User: A tyrosine between two acidic residues marks a site on my target, a bacterial cytoplasmic protein.

Target sequence: MWIGCLEIELYLPGINSLKEKRVILKSIKSKLRAKYNVGVAEIGDNDKWQRAVLGIVGISNDRREINSQLDQILNWLDKEREFDILDYEVKFY

Starting minibinder: SARERMLALRARFISRLHEQGRRYARDARELIEAGEPPRDAVEFELGRLRQRASFLVKKAAAIGDREGVRRLREIAEEYARELLRILREGEQ

Predicted structure:
Amino acid sequence: MWIGCLEIELYLPGINSLKEKRVILKSIKSKLRAKYNVGVAEIGDNDKWQRAVLGIVGISNDRREINSQLDQILNWLDKEREFDILDYEVKFY
Amino acid sequence: SARERMLALRARFISRLHEQGRRYARDARELIEAGEPPRDAVEFELGRLRQRASFLVKKAAAIGDREGVRRLREIAEEYARELLRILREGEQ
């Protein structure tokens, strides 16, 4: 059994309130859950409206499947115009 | 200054790639010790190294840091060589 964890630091330059950040992040989390079999949570920078840290976790007997899913998520996020990826980290357990 | 910020980012990217390269090498050895075929373990970790290096090179290029790009590529090659050595040792 493999667990893959992706931690992503996001910058959201176009928003001006925590309310706007919440709307965008809720949409991101909903889209991720709809397309991938992953758990998703905000895990940092909750009090900073232009920053967010997302945690994403998948489970499988095949770490390559998890890595492919996490890479697809990173590529999708990198194409979004509402935010920038500042950094990310992937770990397997 | 802008140059000072660029040099600070360069140092951070270099430090991150070294940390992650060491982790990929350790992970490959652990997979092999757990019974995974050396080719499979090393190919997986080489893939992770390439993805991570590509991300950091792209960030350095976006801020115009040509020397940073060069150094990040050299570091990625260093860890790729270590992963290939791990493959050869595992196939003995």

How do they meet?

Advisor: That tyrosine is the target's Tyr88, on a strand between Asp87 and Glu89. Two binder helices lie against the target's strands and a helix bearing Arg63 and Arg64. Every structure and binding effect here is computed rather than measured.

User: True or false: the binder edit Arg16Tyr would cost some binding.

Advisor: True, predicted binding falls sharply. Arg16, on the binder's first helix, forms salt bridges with the target's Asp87 and Glu89. Tyrosine only rests against Asp87, so the missing charge probably matters. The binder's Asp40 also loses a hydrogen bond to target Arg64. The start remains the parent, meaning the best design so far.

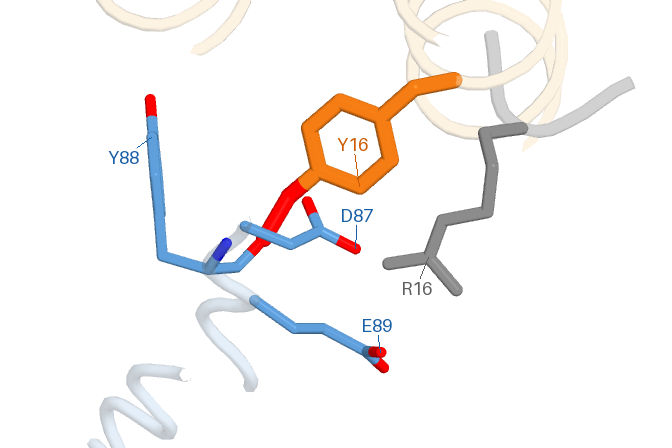
Arg16Tyr near target Asp87, Tyr88 and Glu89, with the old side chain gray, the new one orange and target residues blue. Throughout, dashed lines are the polar contacts of just the one model drawn; the description keeps to bonds found in a majority of the models.

User: Is Ala41Gly + Lys59Ala an improvement over the parent?

Advisor: No, it's a large predicted step backward. On the binder's second helix, position 41 grazes target Arg63 either way, while Ala59 loses lysine's hydrogen bond to the target's Ile85 backbone. Glycine may also loosen the helix, so either edit could be responsible.

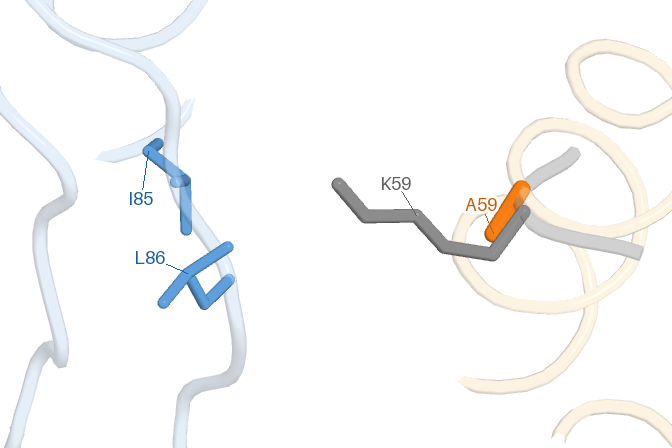
Lys59Ala beside target Ile85 and Leu86.

User: Does Arg12Tyr + Asp40Glu bind more tightly than the parent?

Advisor: Yes, it is predicted to, and both edits carry forward. The binder's Arg12 has no stable partner, whereas Tyr12 lies against target Asp87 and hydrogen-bonds to it. The longer Glu40 trades a backbone hydrogen bond with target Arg64 for a salt bridge, and binder Arg16 gains a hydrogen bond to the target's Tyr88 backbone. Neither edit can be credited alone.

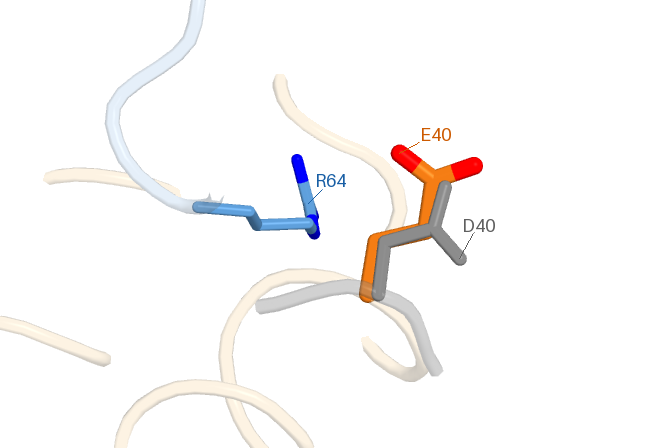
Asp40Glu beside target Arg64.

User: Is binding enhanced by Leu31Glu?

Advisor: No, modelled binding is diminished. Leu31, on the binder's first helix, nestles against the target's Trp2 and Arg63. Glutamate adds a salt bridge to Arg63 but leaves Trp2, suggesting that nonpolar packing is worth more here than another charge pair.

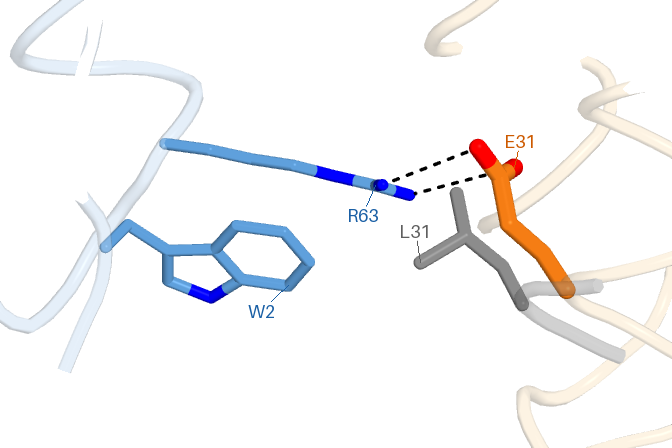
Leu31Glu with target Trp2 and Arg63.

User: True or false: Gln51Phe would weaken binding.

Advisor: False; it gains predicted binding and becomes the parent. Gln51, on the binder's second helix, hydrogen-bonds to target Asn67. Phenylalanine gives that up to lie across the target's Asp71, Leu74, Asn75 and Tyr88. The broad ring plausibly buries surface between the target's helix and strand.

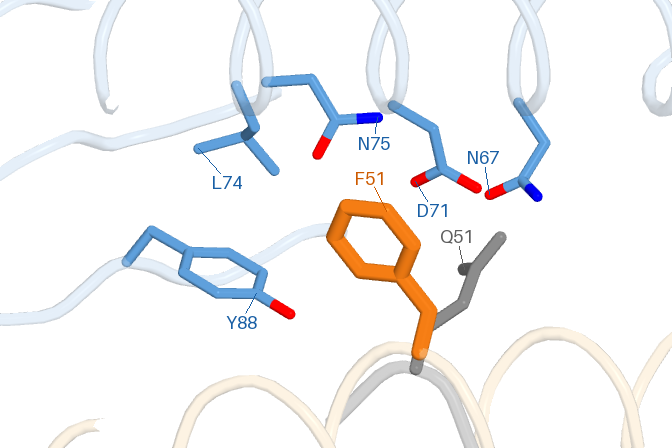
Gln51Phe among target Asn67, Asp71, Leu74, Asn75 and Tyr88.

User: Does Glu40Asp + Ala41Phe improve on this parent?

Advisor: No, it's predicted to be far worse. In this parent, binder Glu40 and Ala41 only brush the target. Asp40 makes a salt bridge with target Arg64, and Phe41 presses on target Arg63. That arginine gains the binder's Glu45 but loses its Leu31 and Glu36, so the bulky ring may disrupt a better arrangement.

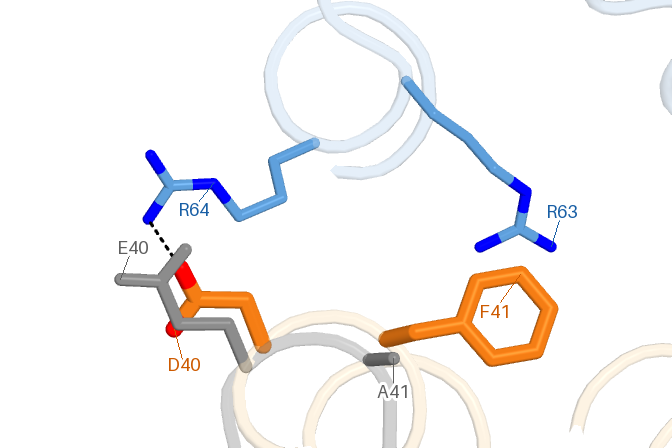
Glu40Asp + Ala41Phe near target Arg63 and Arg64, with the old binder laid onto the new pose.

User: Would Glu36Tyr + Phe51Leu hold the target more tightly?

Advisor: No; expected binding is much weaker. In the parent, the binder's loop residue Glu36 pairs with target Arg63 and Arg64. Tyrosine removes that charge, and leucine removes the ring at 51. The variant has no reliable modelled placement, so its contacts cannot explain the drop.

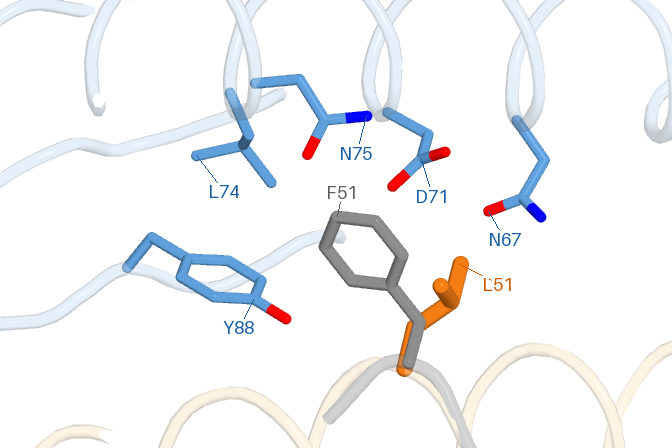
Phe51Leu with target Asn67, Asp71, Leu74, Asn75 and Tyr88.

User: Does Phe51Arg + Arg52Gln enhance binding?

Advisor: No, predicted binding declines. Binder Arg51 forms a salt bridge with target Asp71 and a hydrogen bond with Asn75, but loses phenylalanine's contact with Leu74. Binder Gln52 hydrogen-bonds to target Tyr88 but gives up arginine's salt bridge to Asp87. The new polar contacts apparently fail to repay those losses.

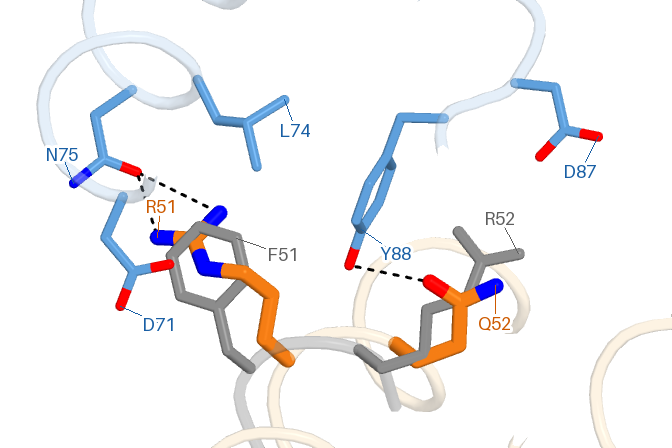
Phe51Arg + Arg52Gln among target Asp71, Leu74, Asn75, Asp87 and Tyr88.

User: True or false: Arg23Gln would cost some binding.

Advisor: False; predicted binding is about the same, and the parent stays. Arg23, on the binder's first helix, pairs with target Glu89 but also sits near the positive Lys91. Glutamine engages neither, so losing an attraction and a repulsion may cancel out.

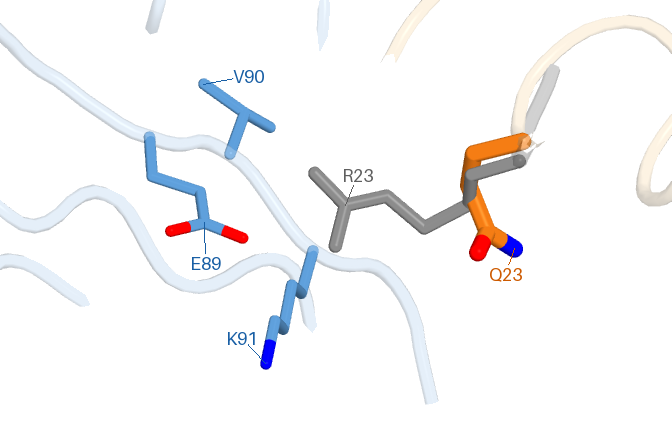
Arg23Gln near target Glu89, Val90 and Lys91.

User: Is Arg16Lys + Phe44Glu an improvement?

Advisor: No, it's a major setback in the predictions. Binder Lys16 keeps the charge but scarcely reaches target Asp87 and Glu89, which arginine's forked tip bridges. Binder Phe44 lies against target Arg63, Arg64, Asn67 and Phe92; glutamate abandons the last two and pairs with Arg63. That arginine also swaps the binder's Glu36 for its Asp27 and Glu45, and comes near its positive Arg48. Either edit could drive the loss.

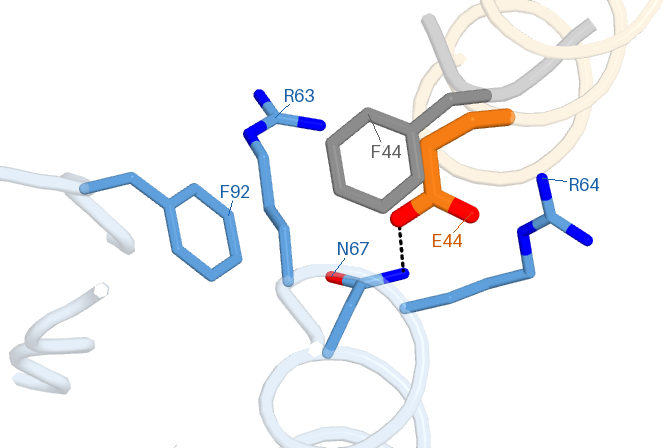
Phe44Glu among target Arg63, Arg64, Asn67 and Phe92.

User: Does Arg48Ile + Lys59Met bind more tightly?

Advisor: No; computed binding is far weaker. The parent's Arg48 hydrogen-bonds to the target's Val90 backbone and leans on Phe92, while binder Lys59 bonds to the target's Ile85 backbone. Neither new side chain can donate such a bond. That is a possible cause, but the variant's pose is too uncertain to read.

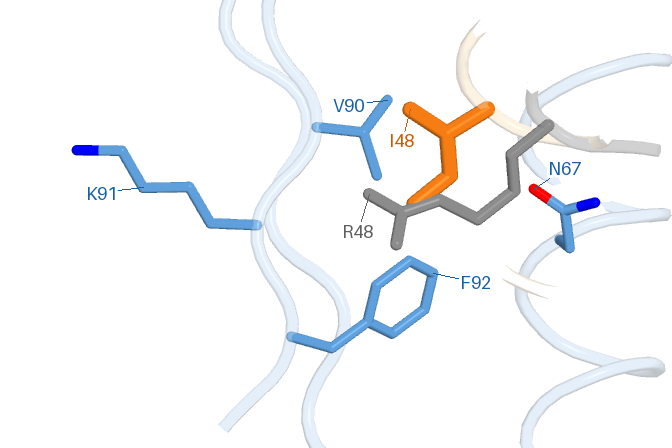
Arg48Ile near target Asn67, Val90, Lys91 and Phe92.

User: Is binding enhanced by Phe44Tyr?

Advisor: No, it is predicted to be greatly diminished, and no dependable pose emerges. Only a hydroxyl is added, which suggests that the space among target Arg63, Arg64, Asn67 and Phe92 cannot accept extra length or polarity.

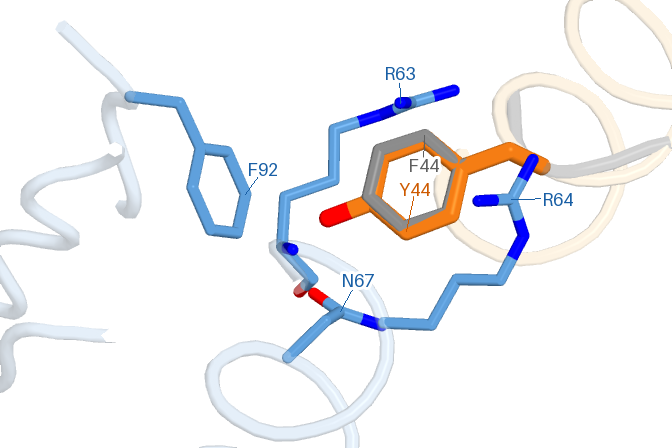
Phe44Tyr laid onto the earlier design's pose, with target Arg63, Arg64, Asn67 and Phe92.

User: True or false: Glu40Asp + Phe51Leu would lose some binding.

Advisor: True, modelled binding drops. Either acid at binder position 40 only skims target Arg63 and Arg64. Leu51 hardly reaches target Asp71 and Tyr88 and loses Leu74 and Asn75. Reduced packing seems the likelier cause, though the edits are not separated.

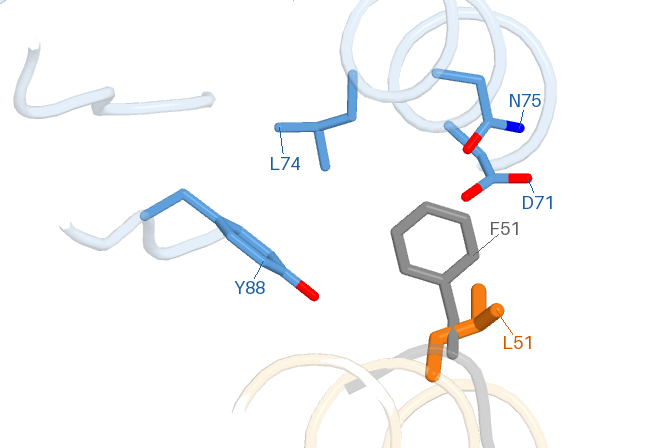
Phe51Leu beside target Asp71, Leu74, Asn75 and Tyr88.

User: Is Arg23Asn an improvement over the parent?

Advisor: No, it's predicted to be on par, so arginine stays. Like glutamine, asparagine drops both the bridge to target Glu89 and the repulsion from Lys91, again suggesting little net contribution from this position.

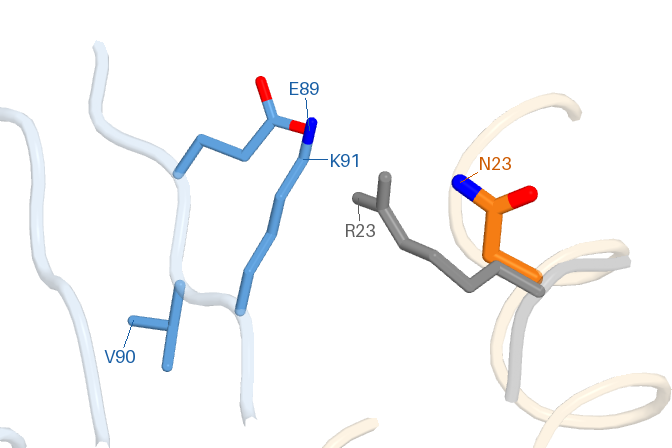
Arg23Asn near target Glu89, Val90 and Lys91.

User: Does Phe51Ile + Phe55Arg tighten binding?

Advisor: No; predicted binding is much weaker. Of its predecessor's partners, binder Ile51 keeps only target Asp71. A helical turn along, Phe55 covers target Ile85, Asp87 and Tyr88, whereas arginine touches Leu74 and Tyr88 and pairs with Asp78. Binder Leu31 also loses target Arg63. The salt bridge seems a poor exchange for the two rings.

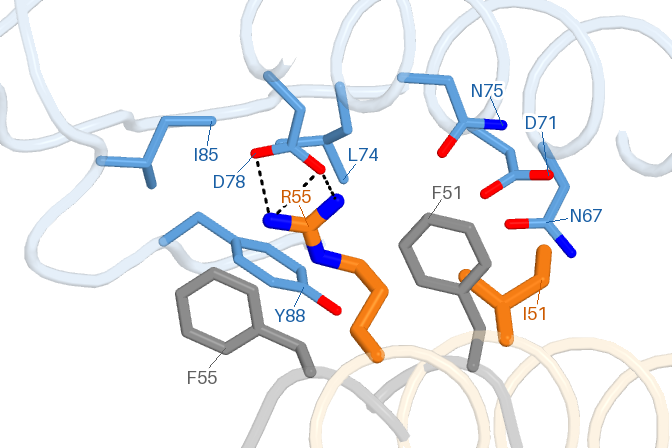
Phe51Ile + Phe55Arg among target Asp71, Leu74, Asp78, Ile85 and Tyr88.

User: Does Lys59Ile enhance binding?

Advisor: No, computed binding falls steeply. Isoleucine makes no lasting target contact, while lysine hydrogen-bonds to the target's Ile85 backbone. This edit isolates position 59, and losing that bond would also fit the trials containing alanine or methionine there.

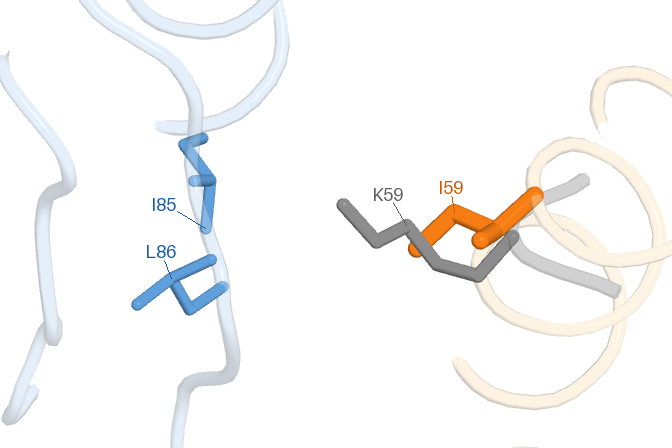
Lys59Ile beside target Ile85 and Leu86.

User: Which design is best overall?

Advisor: The one carrying Arg12Tyr + Asp40Glu + Gln51Phe. It is predicted to bind far better than the start, with a confidently modelled interface.

Its sequence: SARERMLALRAYFISRLHEQGRRYARDARELIEAGEPPREAVEFELGRLRFRASFLVKKAAAIGDREGVRRLREIAEEYARELLRILREGEQ

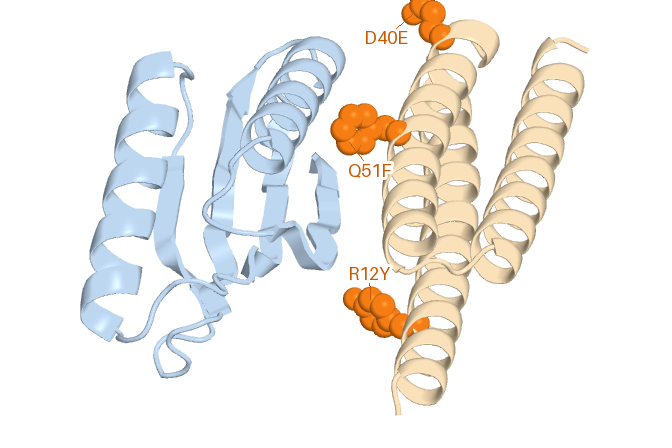
The whole final complex, target pale blue and binder pale orange, with side chains that differ from the start as orange spheres.

User: What does this target want from a binder?

Advisor: The predictions favor phenylalanines at binder positions 44, 51 and 55, the first against target Phe92 and the others around target Tyr88. They also favor positive hydrogen-bond donors along the target's strands: binder Arg16 for Asp87 and Glu89, Lys59 for the Ile85 backbone, and probably Arg48 for the Val90 backbone and Arg52 for Asp87.

Near target Arg63, the models prefer binder Leu31 and the acidic Glu36. Binder Tyr12 and Glu40 help as a pair, while position 23 tolerates neutral amides. Support for positions 36, 48, 52 and 55 comes only from combined edits, and binder Lys58, paired with target Asp78, is untested.

The predictions argue against a hydroxyl on ring 44, removing the donors at 16 or 59, and trading nonpolar packing for a new salt bridge.